Side-chain replacements in a nanobody against a Novosphingobium PqqD family protein

The target was a PqqD family protein from Novosphingobium, or possibly one domain of it. Its site comprised a strand, an adjoining loop and nearby helices, with aromatic side chains set among charged ones.

Target sequence: MTPPLTGPISKRHDSFVETAIDDETVMMSLQSGDFFSLRGSAAAIWELLDGTRDRAAICAQLALEHTAQPDDIARDVDAFLNDLVSAGLIAAG

The binder was a 124-residue nanobody, which initially could not be placed on the target with confidence.

Starting nanobody: QVQLQESGGGLVQAGGSLRLSCAASGRTSSIATMGWFRQAPGKEREFVATVILSYDFIVYADFVKGRFTLSRDNAKNMVYLQMNSLKPEDTAVYYCGAGESREDFYSEGGVDYWGQGTQVTVSS

Structure prediction before any mutation:
Amino acid sequence: MTPPLTGPISKRHDSFVETAIDDETVMMSLQSGDFFSLRGSAAAIWELLDGTRDRAAICAQLALEHTAQPDDIARDVDAFLNDLVSAGLIAAG
Amino acid sequence: QVQLQESGGGLVQAGGSLRLSCAASGRTSSIATMGWFRQAPGKEREFVATVILSYDFIVYADFVKGRFTLSRDNAKNMVYLQMNSLKPEDTAVYYCGAGESREDFYSEGGVDYWGQGTQVTVSS
Repeated sequence: MTPPLTGPISKRHDSFVETAIDDETVMMSLQSGDFFSLRGSAAAIWELLDGTRDRAAICAQLALEHTAQPDDIARDVDAFLNDLVSAGLIAAG
Repeated sequence: QVQLQESGGGLVQAGGSLRLSCAASGRTSSIATMGWFRQAPGKEREFVATVILSYDFIVYADFVKGRFTLSRDNAKNMVYLQMNSLKPEDTAVYYCGAGESREDFYSEGGVDYWGQGTQVTVSS
């Protein structure tokens, strides 16, 4: 179980390479060699991880941009951020 | 309560392509992940690619190196694996797997339902 992230969330830019192809972001972890593909909600969340927003601010921004229910937004944000932490791609602080 | 049916396996020459399909039926609303694993003779089953269905996050194993592409058709509860530039080392039984939890979605421990497997044989 990964502890909850606290504070502004940023990408660990030295831990991966990324490129955009059409509506898809493709990444490779420099630690594991695994490849990731982000579309839809994952891509939208990824674009908000700029070191200035904590978990709540990310959810608030998505709620302004979409008609999804706040609880559904929070659930997906929390799950995806945990996946990104587990893959070593983001940090908080 | 979820059934997975693979198709599309077969014999292909090195450098060739195959497209695997996996159809999910039953209580498909309970699944959070779908993906592909493979098992070569005498080896442990290994992760190939998996998608988290709710937000389209896809993870590929490093040996894929861009040669395989996972895609899906939500309307049909279908997941596909497009395999290009196939090598003899890709010879294995390919299994579709589905999990009810996002935890450990890239390992066998995260898979709750398995298909029967489809044989892929790549000749040199």

All structures and binding changes described here were computed, and none was measured at the bench. Residues are numbered sequentially along each chain, not by an antibody scheme. Replacements were always in the nanobody, and each mutant was built from and compared with the parent sequence, the best design up to that point.

1. R102P, in CDR3, made predicted binding much stronger. The nanobody now took up a defined position, with the proline against target helix residue A79. A compact, nonpolar ring suits an alanine surface, and proline may also have stiffened the loop. This mutant became the parent sequence.

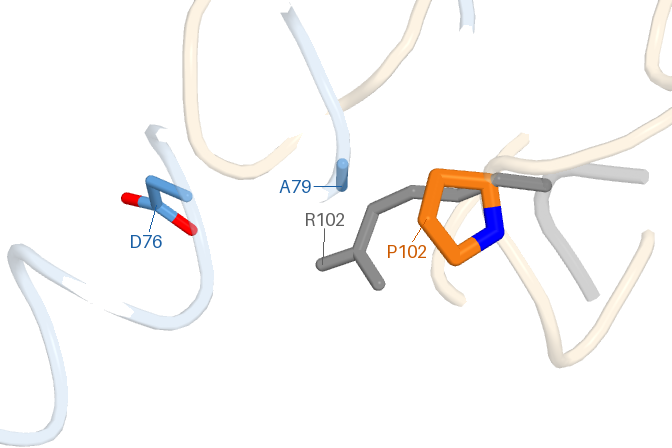
R102P near target D76 and A79, with the old side chain in gray, the new one in orange and target residues in blue. The close-ups each come from a single predicted structure, whose polar contacts are dashed; some don't hold up in repeat predictions, and the text doesn't count them.

2. V59F, in CDR2, was predicted to destabilize the complex severely. The valine had rested against F36 of the target strand, whereas the mutant had no reliable placement. There was probably too little room for a second aromatic ring, and V59 was retained.

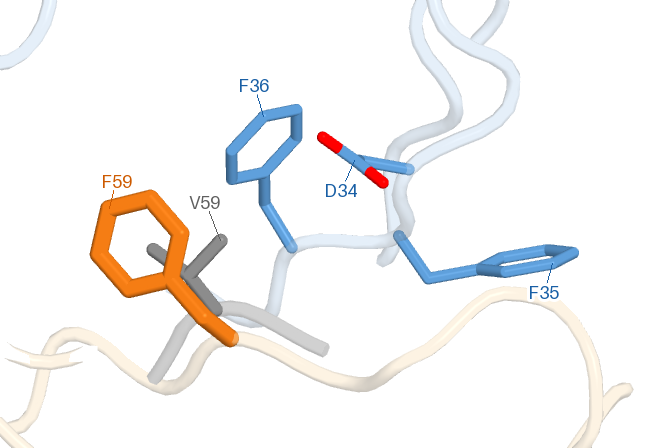
V59F beside target D34, F35 and F36.

3. With I58T, also in CDR2, predicted binding was stronger. Both residues formed a main-chain hydrogen bond with target S37, but threonine gave up the additional packing that isoleucine made there. Threonine keeps the β-branching that favors an extended backbone, and its smaller, polar side chain may be a better neighbor for serine. T58 was carried forward.

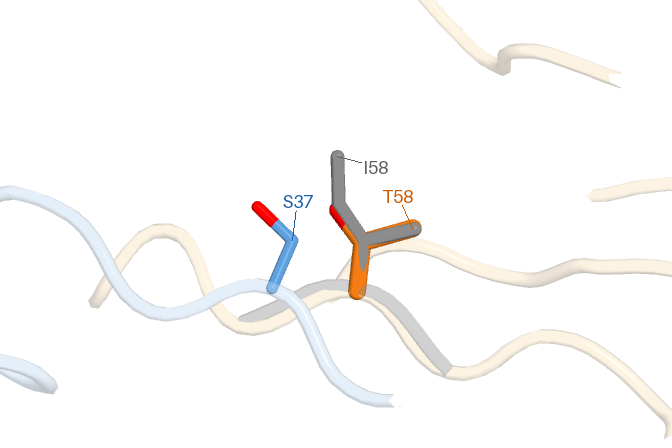
I58T alongside target S37.

4. The CDR3 replacement Y106R was predicted to stabilize the complex. The tyrosine had only grazed target S86, while the arginine formed a salt bridge with target D34. Trading a marginal contact for a charge pair plausibly explained the gain, and R106 joined the parent sequence.

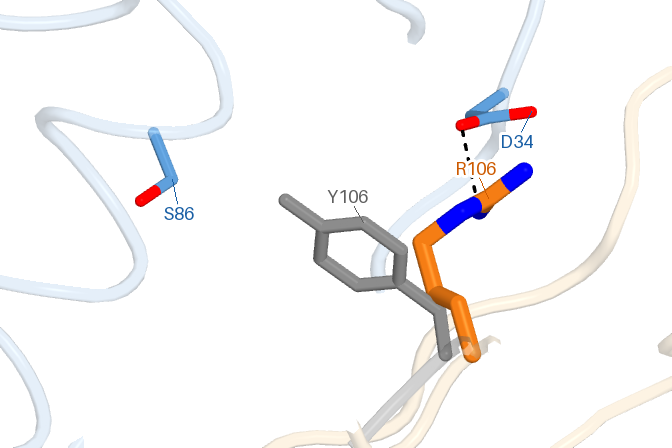
Y106R with target D34 and S86.

5. Combining D56V and T58V in CDR2 gave much weaker predicted binding. D56 and T58 had made main-chain hydrogen bonds with target R39 and S37, respectively, and D56 had also lain against R39. With both polar side chains made hydrophobic, no dependable binding mode remained. Their separate effects could not be resolved, and neither was kept.

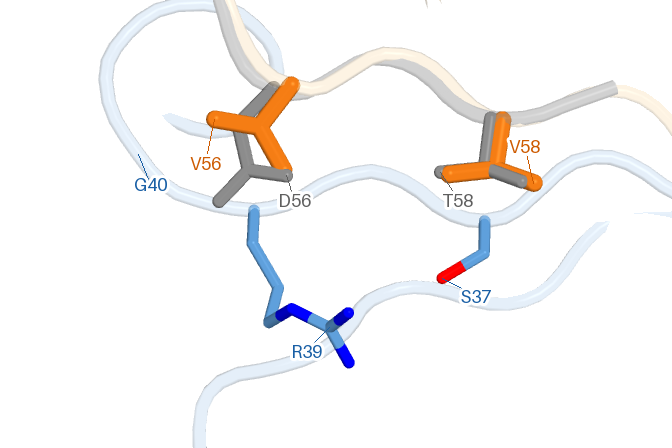
D56V and T58V along target S37, R39 and G40.

6. Y55W, in CDR2, greatly destabilized the predicted complex. The tyrosine had nestled among target S41, A42, D76, A79 and F80, hydrogen-bonding to D83 and, through its main chain, to A42. The tryptophan mutant could not be positioned reliably, presumably because the broader indole, which lacks the hydroxyl, fitted this pocket poorly. Y55 stayed.

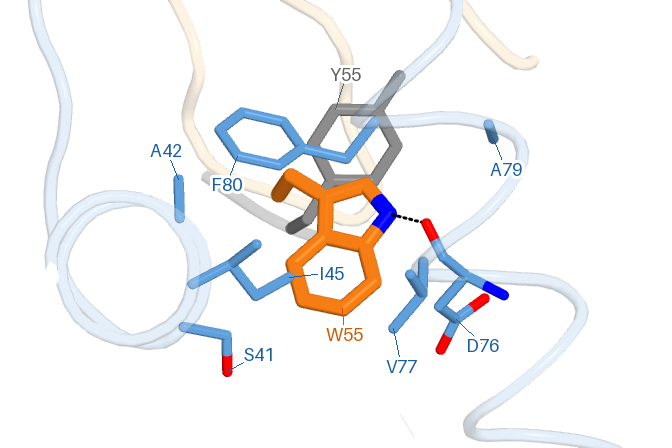
Y55W among target S41, A42, I45, D76, V77, A79 and F80.

7. Predicted binding was weaker when T58I was paired with F105R in CDR3. Isoleucine kept the main-chain bond to target S37 and regained its packing there, while R105 replaced the phenylalanine's contact with target D83 by a salt bridge. Elsewhere, nanobody framework residue D62 lost its contacts with target G33 and D34. Since mutant 3 had favored threonine, the reversion probably contributed, and the new salt bridge did not make up the deficit. The pair was discarded.

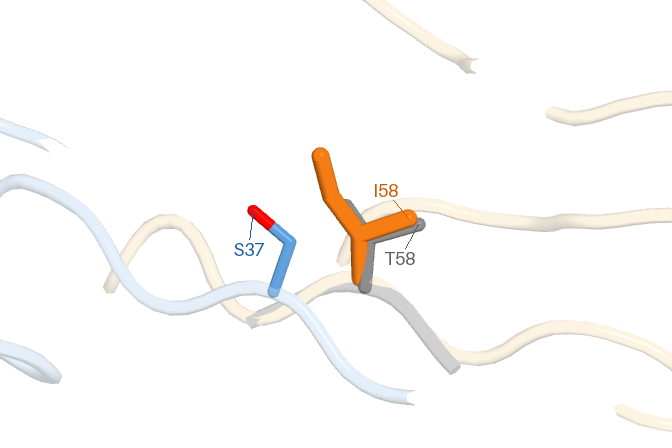
T58I next to target S37.

8. I52L, in CDR2, led to far weaker predicted binding. The isoleucine had only brushed target D83, yet its isomer left the nanobody without a well-defined position. So slight a contact did not explain the loss, although the altered branching may have disturbed the loop itself. The parent sequence was unchanged.

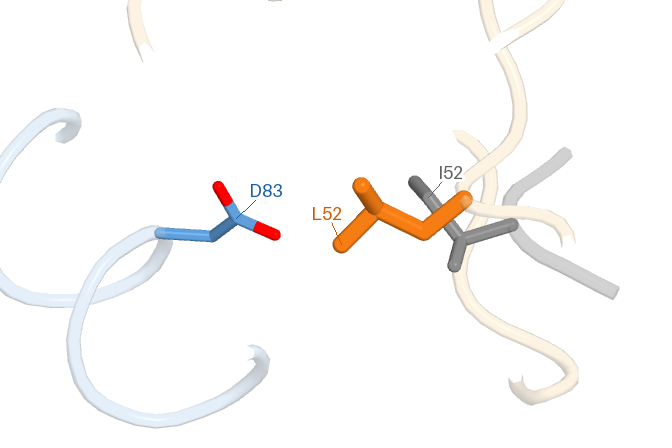
I52L near target D83.

9. D56G was predicted to destabilize the complex markedly. Glycine preserved the main-chain bond with target R39 but lost the packing against it, and nanobody D62 no longer touched target G33. The aspartate side chain evidently mattered, perhaps by offering negative charge near the arginine or by restraining the backbone. Glycine was rejected.

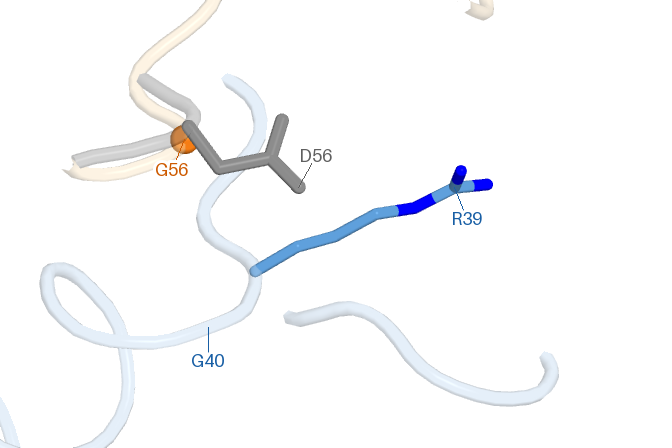
D56G beside target R39 and G40.

10. S54F in CDR2, together with R106K, weakened predicted binding. The serine's hydrogen bond to target D76 gave way to a glancing phenylalanine contact, while lysine maintained the salt bridge with target D34. Nanobody E103 gained a hydrogen bond to target N82, but nanobody F57 lost contact with target D83. The bulky ring may have shifted CDR2, though lysine could have shared the blame. Neither replacement was adopted.

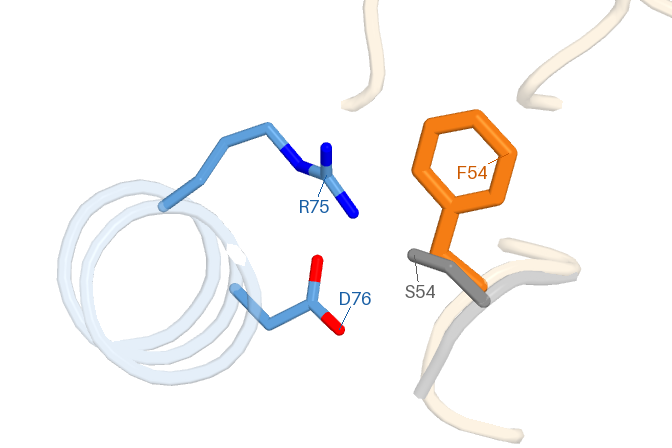
S54F near target R75 and D76.

11. S54A left predicted binding essentially unchanged. Alanine gave up the hydrogen bond to target D76 and only lightly touched that residue and target S41. The bond therefore seemed dispensable when the side chain stayed small. With nothing gained, serine remained.

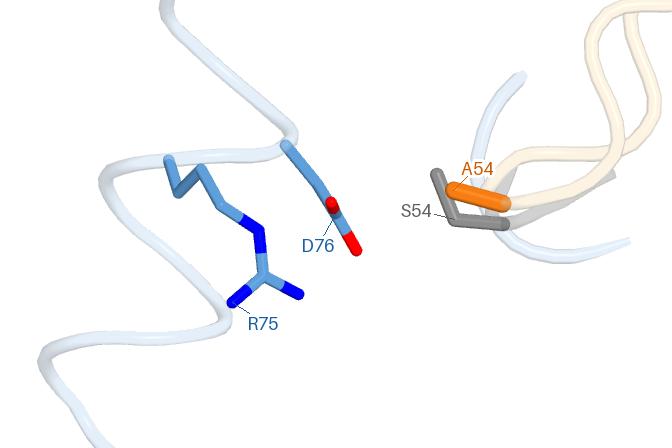
S54A near target R75 and D76.

12. For D56T, predicted binding was weaker. Threonine retained both the main-chain bond and the packing with target R39, so the contacts alone did not account for the decline. As with glycine and valine, the negative charge had been removed, which suggested an electrostatic role for aspartate. D56 was kept.

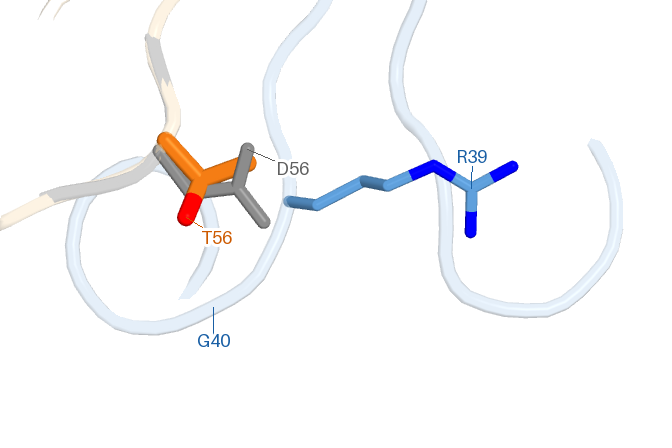
D56T beside target R39 and G40.

13. The double replacement I52L and S54L strongly destabilized the modelled complex. L52 made no consistent contact, and L54 traded the hydrogen bond to target D76 for packing against target A68 and D76. Nanobody Y55 left target A79, F80 and D83 for target L62 and V77, while nanobody P102 picked up target R75. The nanobody appeared to have slipped out of register. Because I52L had been damaging alone, the effect of S54L was uncertain, and both were dropped.

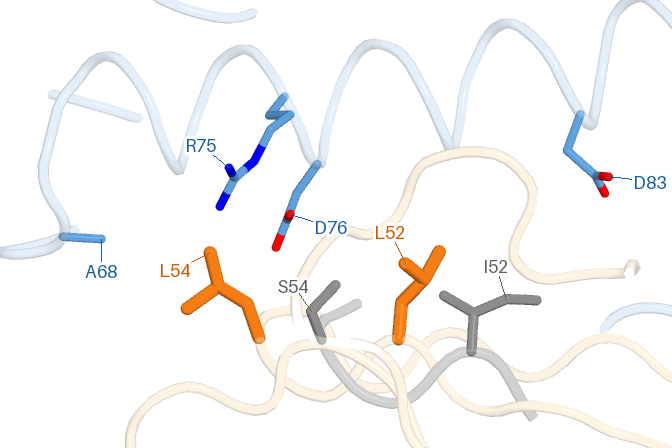
S54L and I52L with target A68, R75, D76 and D83.

14. Y55T gave much weaker predicted binding. No credible placement survived the loss of the tyrosine, probably because threonine was too short to fill the pocket by target A79 and F80 or to reach target D83. A larger and a smaller residue had now both fared badly, and Y55 was retained.

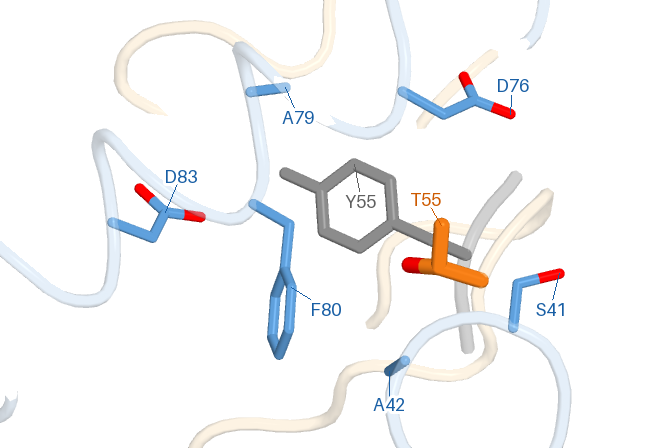
Y55T among target S41, A42, D76, A79, F80 and D83.

15. I52S and F57L, both in CDR2, were together predicted to stabilize the complex. Serine skimmed target D83 as isoleucine had, and leucine met the same target residues as phenylalanine: F36, L38, F80 and D83. Nanobody E103 gained packing and a hydrogen bond with target N82, while nanobody Y55 lost contact with target S41. The smaller side chains may have let the loops settle more comfortably, but neither could be credited alone. This mutant became the parent sequence.

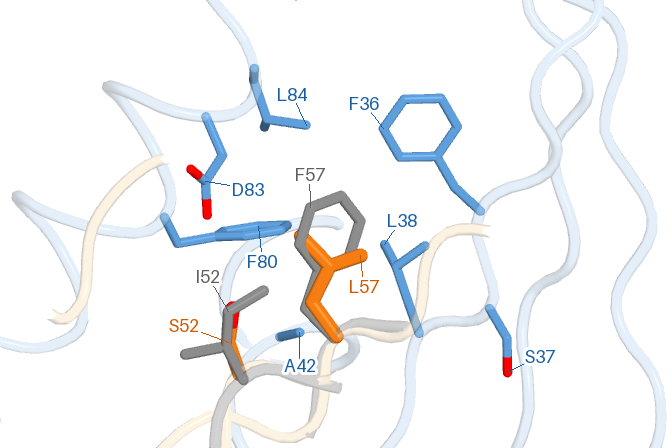
F57L and I52S with target F36, S37, L38, A42, F80, D83 and L84.

16. S54G with T58R weakened predicted binding. Glycine lost the hydrogen bond to target D76, keeping only faint contacts with it and target S41, while arginine preserved the main-chain bond to target S37. Alanine had tolerated the same lost bond, so glycine's flexibility or the loss of β-branching at position 58 seemed likelier causes. Neither replacement was carried forward.

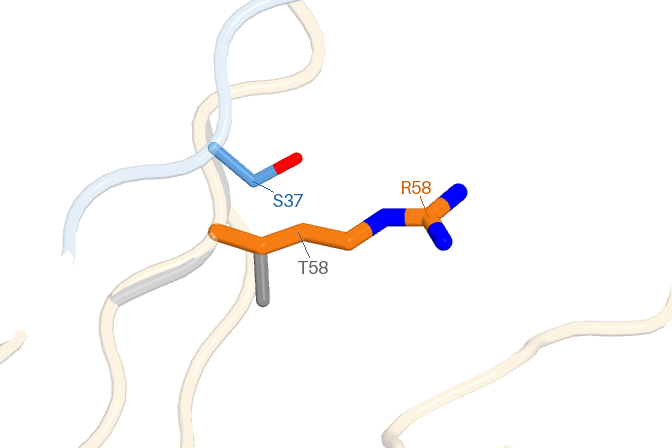
T58R alongside target S37.

The best design was mutant 15, carrying I52S, F57L, I58T, R102P and Y106R. Its predicted binding was far stronger than that of the starting nanobody, and its interface was modelled with confidence.

Final nanobody: QVQLQESGGGLVQAGGSLRLSCAASGRTSSIATMGWFRQAPGKEREFVATVSLSYDLTVYADFVKGRFTLSRDNAKNMVYLQMNSLKPEDTAVYYCGAGESPEDFRSEGGVDYWGQGTQVTVSS

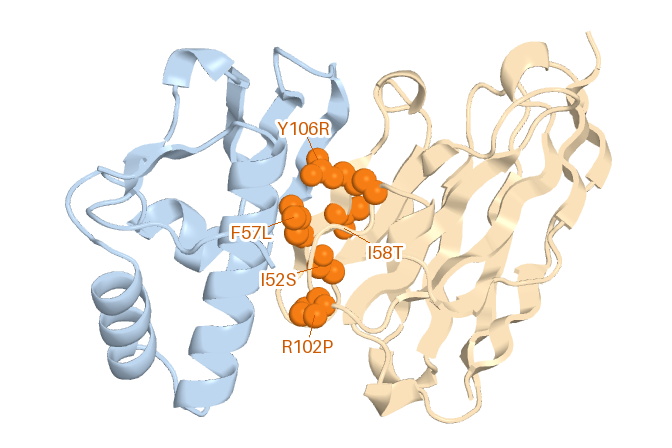
The final complex, with the target in pale blue, the nanobody in pale orange and side chains that differ from the start as orange spheres.

Overall, the predictions favored a binder that ran alongside the target strand, with nanobody D56, T58 and framework Y60 making main-chain bonds to target R39, S37 and F35. The preferred nanobody side chains were aspartate at 56, threonine at 58 and a compact valine at 59, against target F36. Nanobody D62 also contacted target G33 and D34, despite the like charge of D34. Toward the helices, the models favored tyrosine at 55, lying against target A79 and F80 and bonding to D83, with serine or alanine at 54. Leucine at 57 covered the hydrophobic patch of target F36, L38 and F80, and was favored jointly with serine at 52. In CDR3, proline at 102 suited target A79, and E103 engaged target N82. Arginine at 106 was preferred to tyrosine, although its salt bridge with target D34 was not among the final model's contacts.

The predictions argued against tryptophan or threonine at 55, phenylalanine at 59, leucine at 52 and loss of the aspartate at 56. Bulky residues at 54 were also suspect, though they were tried only in combination.